# Fitting a nanobody to a BrnT family toxin

This site on a bacterial BrnT family toxin mixes hydrophobic side chains with acidic ones and with exposed stretches of backbone. Covering a hydrophobic group releases it from water, but covering a polar group costs energy unless it finds a new partner. A binder, here a nanobody (VHH), has to negotiate both on one surface. All structures here are computed, so every effect on binding is a prediction rather than a measurement.

Target sequence: MDDIILAECIGFEWDDGNRIKNRIKHEVLHWECEQVFFNSPILIQQDVKHSQCETRYYILGQTDAGRKLFIVFTIRNQLVRVISARDMSKKERYAYEKA

Starting nanobody: EVQLQASGGGLVQAGGSLRLSCAASGSSLRIVAFAWYRQSPGKERELVAKSLGRMEEYADSVKGRFTISNDAAKNTVDLQMNSLKPEDTAVYYCNAQRLISVDGILYSREVWGQGTQVTVSS

Backbone model:
């Protein structure tokens, strides 16, 4: 895994599909997703099971308000594209807090 | 074993400019983000600006006056401060977020630099 995967990113890619979908399905706003990438600490791992055509990653992190999110994303044309965002499961929270 | 060294502080008249610089050194430099924080006496440390990759975030109080820039190849970050006001007087600290890999998982770790004093006289 490239350990500087975010170093060349220039922004986020949002359209109505991914912005509204996460808001309705998980009550996660697109700016909450962006906050996770800017806040510390974070955990990032490649999603090997779903990386056959385009590399996918997930990130564990916190919003400014401390909400702990699990976000699946990809990077395309130096933009972060959020695929899904939700609250962490119990297992994910445990791994995050141990980090 | 990563160290951050900040420089460029000093005394300046209101309306003036300063450029702060922060350089990271050490082994295994895997820096994903740089930030500048500041702390005035009797107040909590506050974020001034953050650079994540090429993305930037600023405190409302400095938007339009301060510019953060990084050079990933050199592992440096600068803060250009224009139109300085007496309320910008503080000790400025650079901060870096680095990623470490453990069993294929990337974890973030923060590193803090020594502070550099900025004083803006009226």
């Amino acid at each position: 895994m490239d350990d500087i995967i975010l170093a060349e990113c220039i922004g986020f890619e949002w359209d109505d599909g991914n912005r509204i979908k996460n808001r309705i399905k998980h009550e996660v706003l697109h700016w909450e997703c962006e906050q996770v990438f800017f806040n510390s600490p974070i955990l990032i791992q490649q999603d090997v099971k779903h990386s056959q055509c385009e590399t996918r990653y997930y990130i564990l992190g916190q919003t400014d308000a401390g909400r702990k999110l699990f976000i699946v994303f990809t990077i395309r044309n130096q933009l972060v594209r959020v695929i899904s965002a939700r609250d962490m499961s119990k297992k994910e929270r445990y791994a995050y807090e141990k980090a | 074993e990563v160290q951050l060294q900040a420089s460029g502080g000093g005394l300046v008249q209101a309306g003036g400019s300063l450029r702060l610089s922060c350089a990271a050194s050490g082994s295994s430099l895997r820096i994903v983000a740089f930030a500048w924080y500041r702390q005035s006496p009797g107040k909590e440390r506050e974020l001034v600006a953050k650079s994540l990759g090429r993305m930037e975030e600023y405190a409302d109080s400095v938007k339009g006056r301060f510019t953060i820039s990084n050079d990933a190849a050199k592992n440096t970050v600068d803060l250009q401060m224009n139109s300085l006001k007496p309320e910008d007087t503080a000790v400025y600290y650079c901060n870096a977020q680095r990623l470490i890999s453990v069993d294929g998982i990337l974890y973030s770790r923060e590193v803090w630099g020594q502070g550099t004093q900025v004083t803006v006289s009226s």

Numbering runs sequentially along each chain and follows no antibody scheme. Each round alters the current lead, initially the starting nanobody, and every change is to the binder.

## Round 1: Y107→E

Y107, in CDR3, rests against the target's L43 and A99. What happens when its ring gives way to an acid?

Result: The variant is more likely to bind, by the model, and becomes the current lead. E107 still touches L43 but leaves A99, and binder V32 loses the target's L6. These contacts do not explain the gain, though the ring is evidently dispensable.

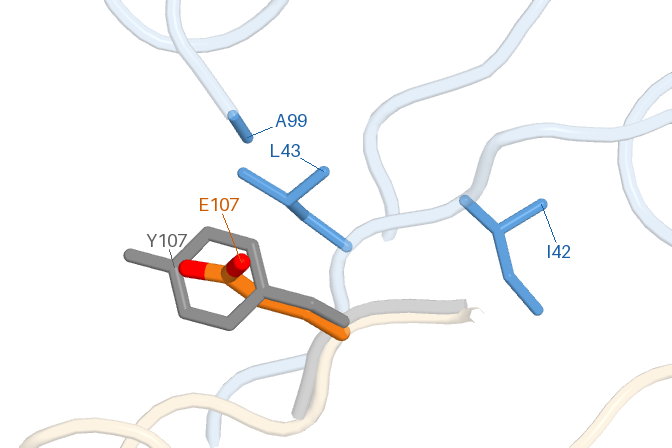
Y107→E near target I42, L43 and A99, with the old side chain in gray, the new one in orange and target residues in blue. In every panel, a dashed line is a polar contact in that particular model; some don't hold up in repeat predictions, and the text doesn't count them.

## Round 2: S101→G

S101, also in CDR3, only grazes the target's D3. Does its side chain matter?

Result: Predicted binding is essentially unchanged, and the current lead keeps serine. G101 has no persistent contact, while binder V32 regains the target's L6. The serine probably contributes little.

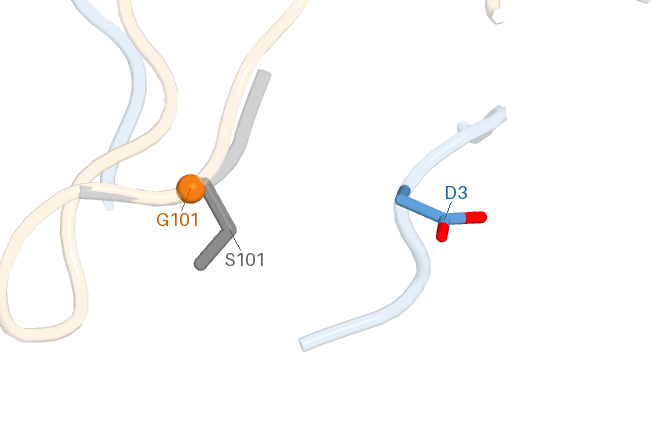
S101→G near target D3.

## Round 3: M55→Q + L106→A + E107→L

M55, in CDR2, lies across the target's C9, I10, G11, F12 and F38. In CDR3, L106 touches target M1, D3 and I44 and hydrogen-bonds to I44 backbone to backbone, while E107 meets target L43. How does this redistribution of hydrophobic groups fare?

Result: The combination is predicted to diminish binding sharply and is dropped. No reliable bound arrangement emerges. Making position 55 polar and shortening 106 could each cost packing, but their effects cannot be separated.

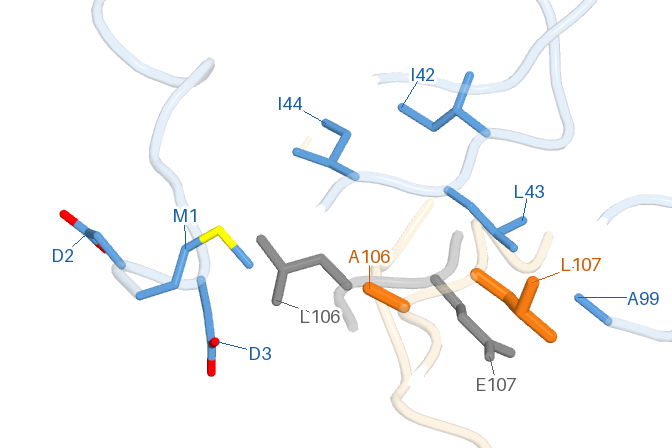
L106→A and E107→L overlaid on the current lead's pose, near target M1, D3, L43 and I44.

## Round 4: E57→Y + L99→N + I105→L

E57, in CDR2, touches the target's F38 and sits near the like charge of its D64. In CDR3, L99 contacts target I42, and I105 contacts target L43 and Q45. What is the net effect of replacing all three?

Result: By the model, this variant is far less likely to bind, and it is set aside. Its placement on the toxin is uncertain. A polar amide beside I42 is a plausible cause, though nothing here isolates it.

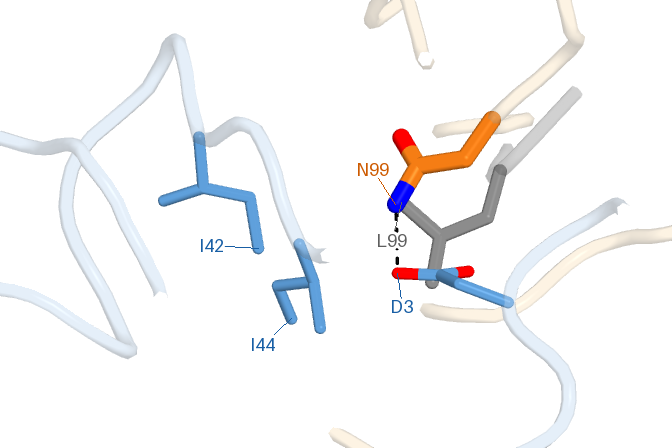
L99→N near target D3, I42 and I44.

## Round 5: L106→F

L106 combines a backbone bond to the target's I44 with packing against M1, D3 and I44. How does an aromatic ring compare?

Result: Phenylalanine is predicted to diminish binding, so leucine stays. F106 keeps both interactions with I44 but loses M1 and D3. Binder M55 also leaves target F38, and binder E110 loses a hydrogen bond to target S40. The flat ring probably fits differently enough to shift the wider interface.

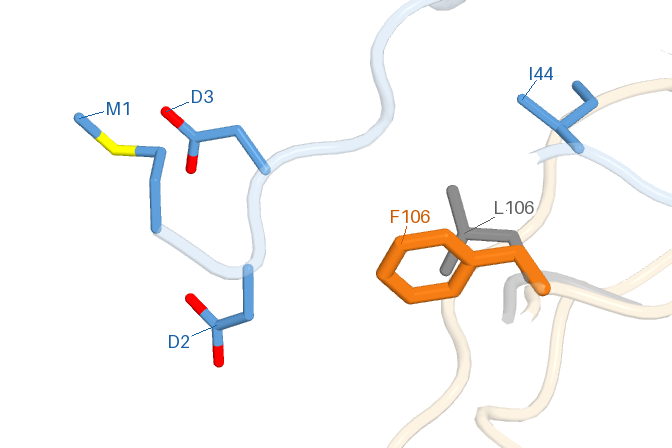
L106→F near target M1, D2, D3 and I44.

## Round 6: L99→E

L99 leans on I42, a strand residue of the target. What does an acid do in its place?

Result: Binding becomes much less likely, by the model, and the change is discarded. No dependable complex is found. A carboxylate would probably pay to shed water beside I42, with the target's acidic D3 nearby.

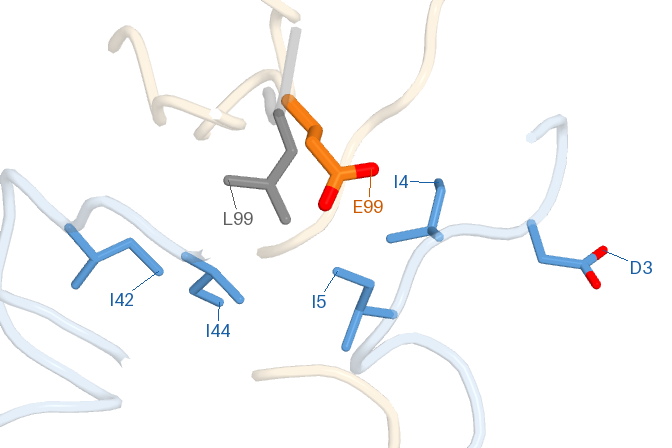
L99→E near target D3, I4, I5, I42 and I44.

## Round 7: G53→A + L99→F + L106→V

G53, in CDR2, brushes the target's L6, A7 and C9. L99 covers target I42, and L106 meets target M1, D3 and I44. All three replacements are nonpolar, so how much does their size count?

Result: Together they are predicted to diminish binding greatly, and none is kept. The nanobody has no convincing placement. Nonpolar character alone seems insufficient, although the responsible change is unknown.

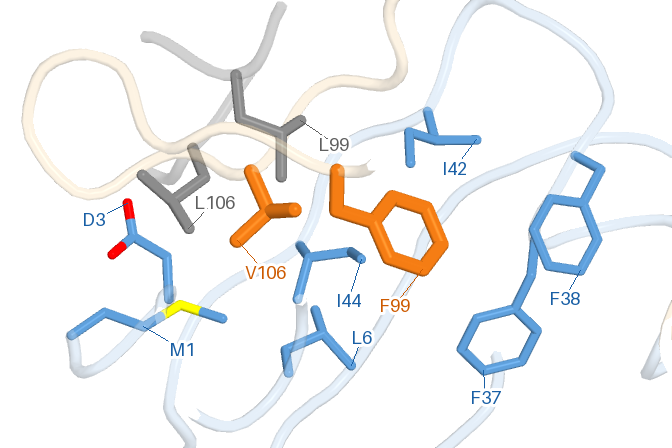
L106→V and L99→F near target M1, D3, F37, F38, I42 and I44.

## Round 8: L106→I

Isoleucine has the same atoms as the leucine that touches the target's M1, D3 and I44, but branches nearer the backbone. Can the site tell them apart?

Result: The isomer is far less likely to bind, by the model, and leucine remains. With no trustworthy complex to inspect, we can only infer that leucine's particular shape matters. Earlier branching may crowd the backbone bond to I44.

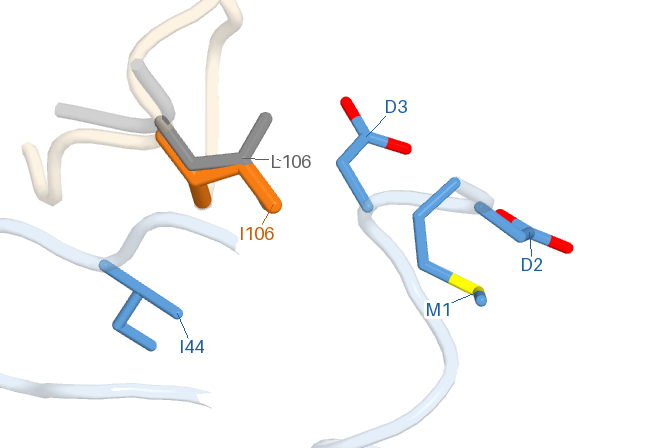
L106→I near target M1, D2, D3 and I44.

## Round 9: G53→T

With no side chain, G53 makes only glancing contact with the target's L6, A7 and C9. What does adding a small, branched one do?

Result: Threonine is predicted to diminish binding severely and is not adopted. The model cannot settle on a bound position. There may be no room here, or the loop may need a backbone conformation that only glycine readily takes.

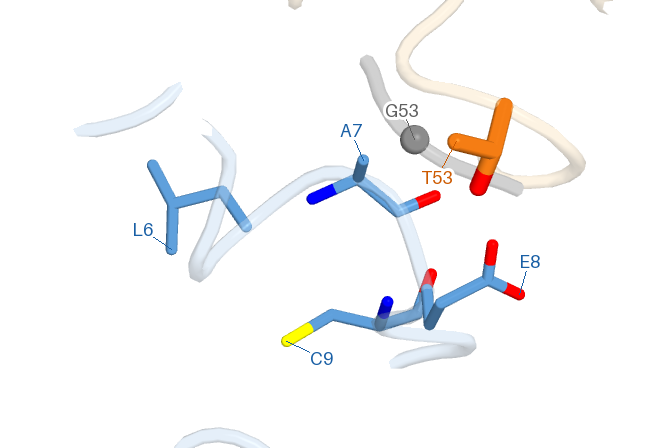
G53→T overlaid on the current lead's pose, near target L6, A7, E8 and C9.

## Round 10: I105→H

I105 sits against the target's L43 and Q45. How does a polar ring serve there?

Result: The design is about as likely to bind as before, by the model, and isoleucine stays. H105 touches the same residues, and binder E107 picks up target A99. This partly polar spot apparently accepts quite different side chains.

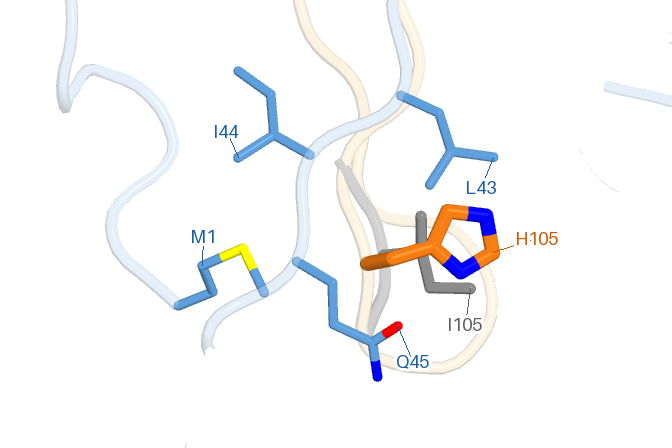
I105→H near target M1, L43, I44 and Q45.

## Round 11: M55→V

M55 touches the target's loop from C9 to F12, as well as its helical F38. What follows from a shorter, branched side chain?

Result: A steep fall in the likelihood of binding, by the model, leaves the current lead in place. The variant has no well-defined docking position. Methionine's length and flexibility probably let it bridge loop and helix in a way valine cannot.

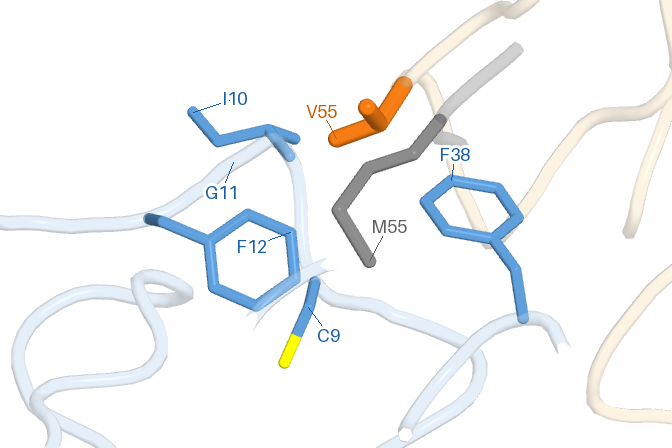
M55→V near target C9, I10, G11, F12 and F38.

## Round 12: L52→F + S101→L + E107→T

L52, in CDR2, nestles against the target's F37 and F38. S101 skims target D3, and E107 touches target L43. What do two larger side chains and one smaller one add up to?

Result: Predicted binding hardly moves, and the set is not carried forward. F52 and T107 keep their predecessors' partners, while L101 finds no lasting contact. Binder M55 loses target C9, binder L106 loses target D3, and binder E110 loses its hydrogen bond to target S40. The substitutions seem tolerated, though they could be offsetting one another.

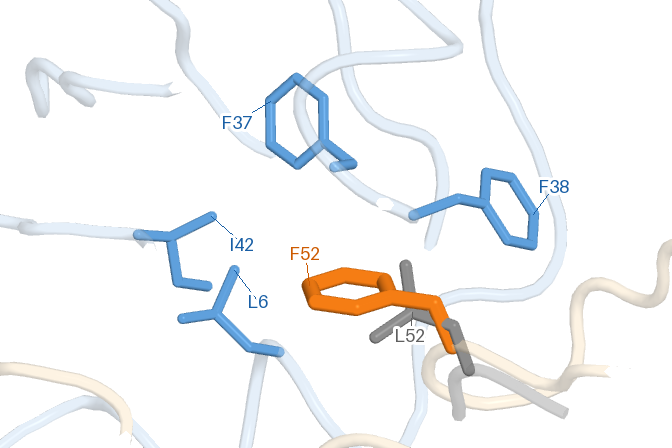
L52→F near target L6, F37, F38 and I42.

## Round 13: L52→A

Alanine trims L52, the partner of the target's F37 and F38, to a methyl group. How much does that bulk matter?

Result: The trim is predicted to diminish binding drastically, so L52 stays. No credible complex forms in the model. Since phenylalanine was tolerated in round 12, the position probably needs enough hydrophobic volume to reach those rings.

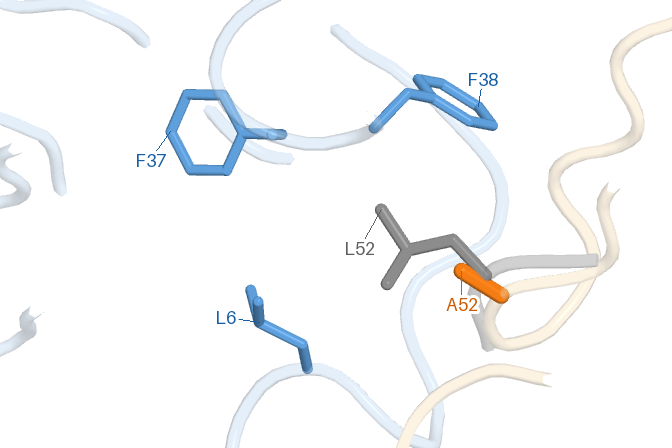
L52→A overlaid on the current lead's pose, near target L6, F37 and F38.

## Round 14: M55→L + L99→F + L106→I

M55 spans the target's C9 to F12 and F38, L99 meets its I42, and L106 meets its M1, D3 and I44. How does the interface respond when each hydrophobic residue is exchanged for another?

Result: This design is much less likely to bind, by the model, and is dropped. Its binding geometry is unresolved. L106→I did comparable damage alone, so we learn little about the other changes.

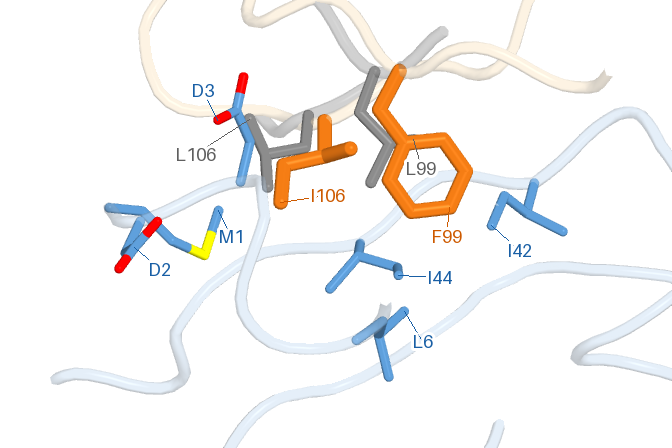
L106→I and L99→F near target M1, D3, L6, I42 and I44.

## Round 15: G53→R

G53 lightly touches the target's L6, A7 and C9, which flank its acidic E8. What does a long, positive side chain do here?

Result: Arginine is predicted to diminish binding heavily, and glycine remains. Again there is no reliable placement. That both threonine and arginine fare poorly suggests a constraint on space or backbone shape.

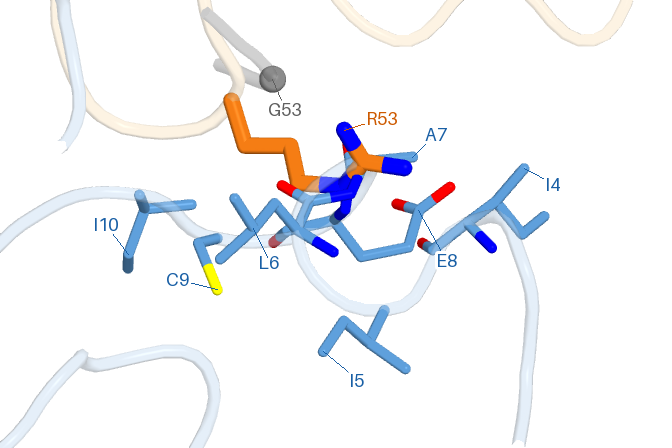
G53→R overlaid on the current lead's pose, near target I4 through I10.

## Round 16: E57→Y

E57 touches the target's F38 with its carboxylate near the target's D64. What does tyrosine, part of round 4's combination, do alone?

Result: It is predicted to boost binding greatly, and the variant becomes the current lead. Y57 keeps the F38 contact without the repulsion from D64, which probably explains much of the gain. Binder R30, in CDR1, adds a salt bridge to target D2 and packing against I4, and binder L52 reaches target L6. Round 4's other changes evidently masked a useful one.

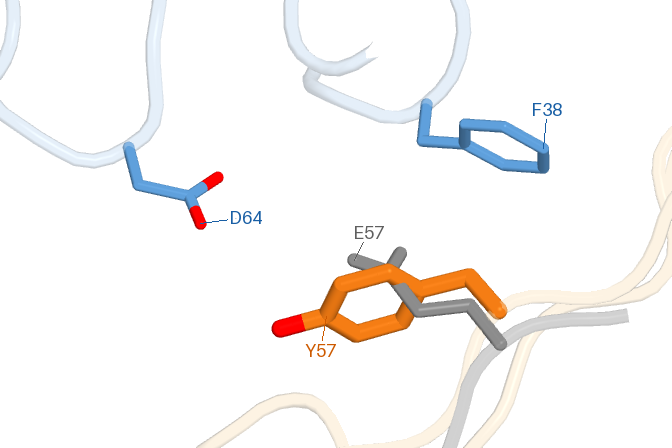
E57→Y near target F38 and D64.

## Round 17: L106→W

In the new lead, L106 still contacts the target's M1, D3 and I44. What does the largest aromatic side chain make of that space?

Result: By the model, binding is far less likely, and tryptophan is rejected. W106 keeps the packing and backbone bond with I44 but trades M1 and D3 for the target's I5, Q45 and Y57. Binder R54 gains a salt bridge to target E8, and binder M55 a backbone bond to target C9, yet binder R30 loses its salt bridges to target D2 and D3. The ring may displace the toxin's N-terminus at a cost the new contacts cannot repay.

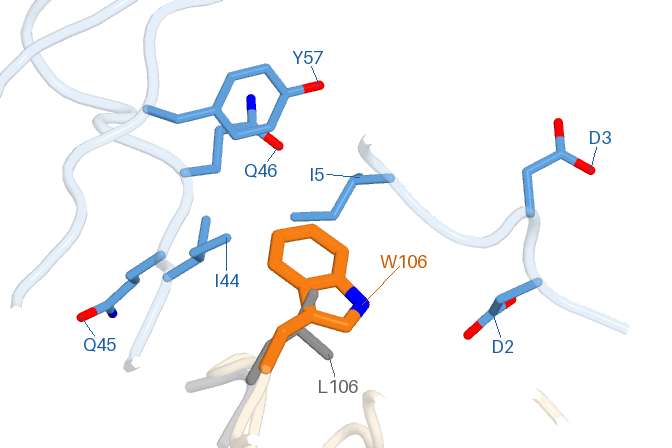
L106→W near target D2, D3, I5, I44, Q45 and Y57.

## Round 18: Y57→R + Q97→M + I105→V

Binder Y57 lies against the target's F38. In CDR3, Q97 hydrogen-bonds to target S40, and I105 touches target L43 and Q45. How does adding a positive charge balance against giving up an amide and a methyl group?

Result: The variant is more likely to bind, by the model, and becomes the current lead with all three changes. R57 keeps F38 and forms a salt bridge with target D64. M97 only skims target S40 and I42, while V105 retains L43 and Q45. The salt bridge is an appealing explanation, but no variant tests it alone.

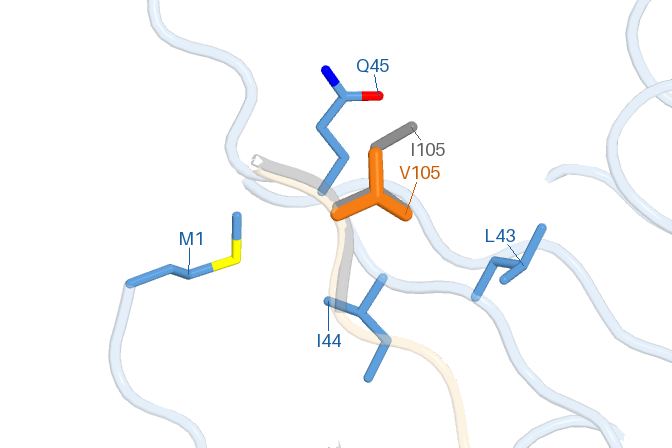
I105→V near target M1, L43, I44 and Q45.

## Round 19: V32→S

V32, in CDR1, now rests on the target's I4. What happens when it becomes small and polar?

Result: Predicted binding stays roughly level, and valine is retained. S32 makes only faint contact with target D3, I4 and A7, so the valine's packing appears to be a minor contribution.

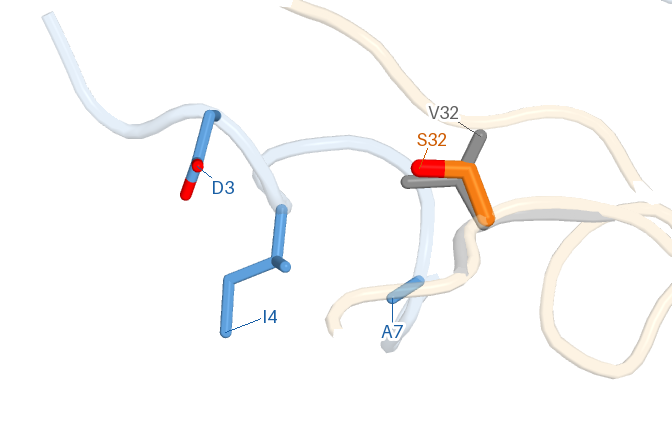
V32→S near target D3, I4 and A7.

## What the target wants

The best design overall comes from round 18 and differs from the start by E57→R + Q97→M + I105→V + Y107→E. By the model, it is far more likely to bind than the starting nanobody, and its interface is predicted with confidence.

Final nanobody: EVQLQASGGGLVQAGGSLRLSCAASGSSLRIVAFAWYRQSPGKERELVAKSLGRMERYADSVKGRFTISNDAAKNTVDLQMNSLKPEDTAVYYCNAMRLISVDGVLESREVWGQGTQVTVSS

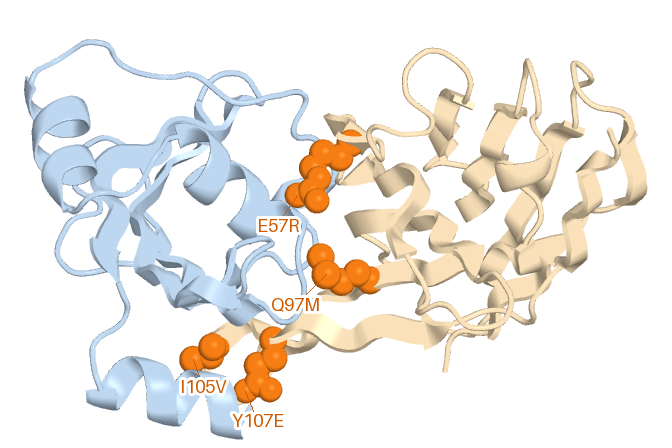
The final complex, with the target in pale blue, the binder in pale orange and side chains that differ from the start as orange spheres.

In CDR2, the predictions favor a sizable hydrophobic residue at 52 against the target's F37 and F38, glycine at 53, and methionine at 55 reaching from the target's C9–F12 loop to F38. Position 57 does best covering F38 without a negative charge, using tyrosine or an arginine that can pair with the target's D64.

In CDR3, they favor leucine at 99 against the target's I42 and, specifically, leucine at 106 among its M1, D3 and I44. Binder L106 and S108 hold the backbone of the target's strand at I44 and I42. Binder R30, K50, R54 and E110 engage the target's D3, F38, C9 and S40 respectively, though none was varied. Positions 32, 101, 105 and 107 appear more permissive, with glutamate preferred to tyrosine at 107.

The predictions argue against an acid at 57 or 99, added bulk at 53, shrinking 52 or 55, and even a close substitute for leucine at 106.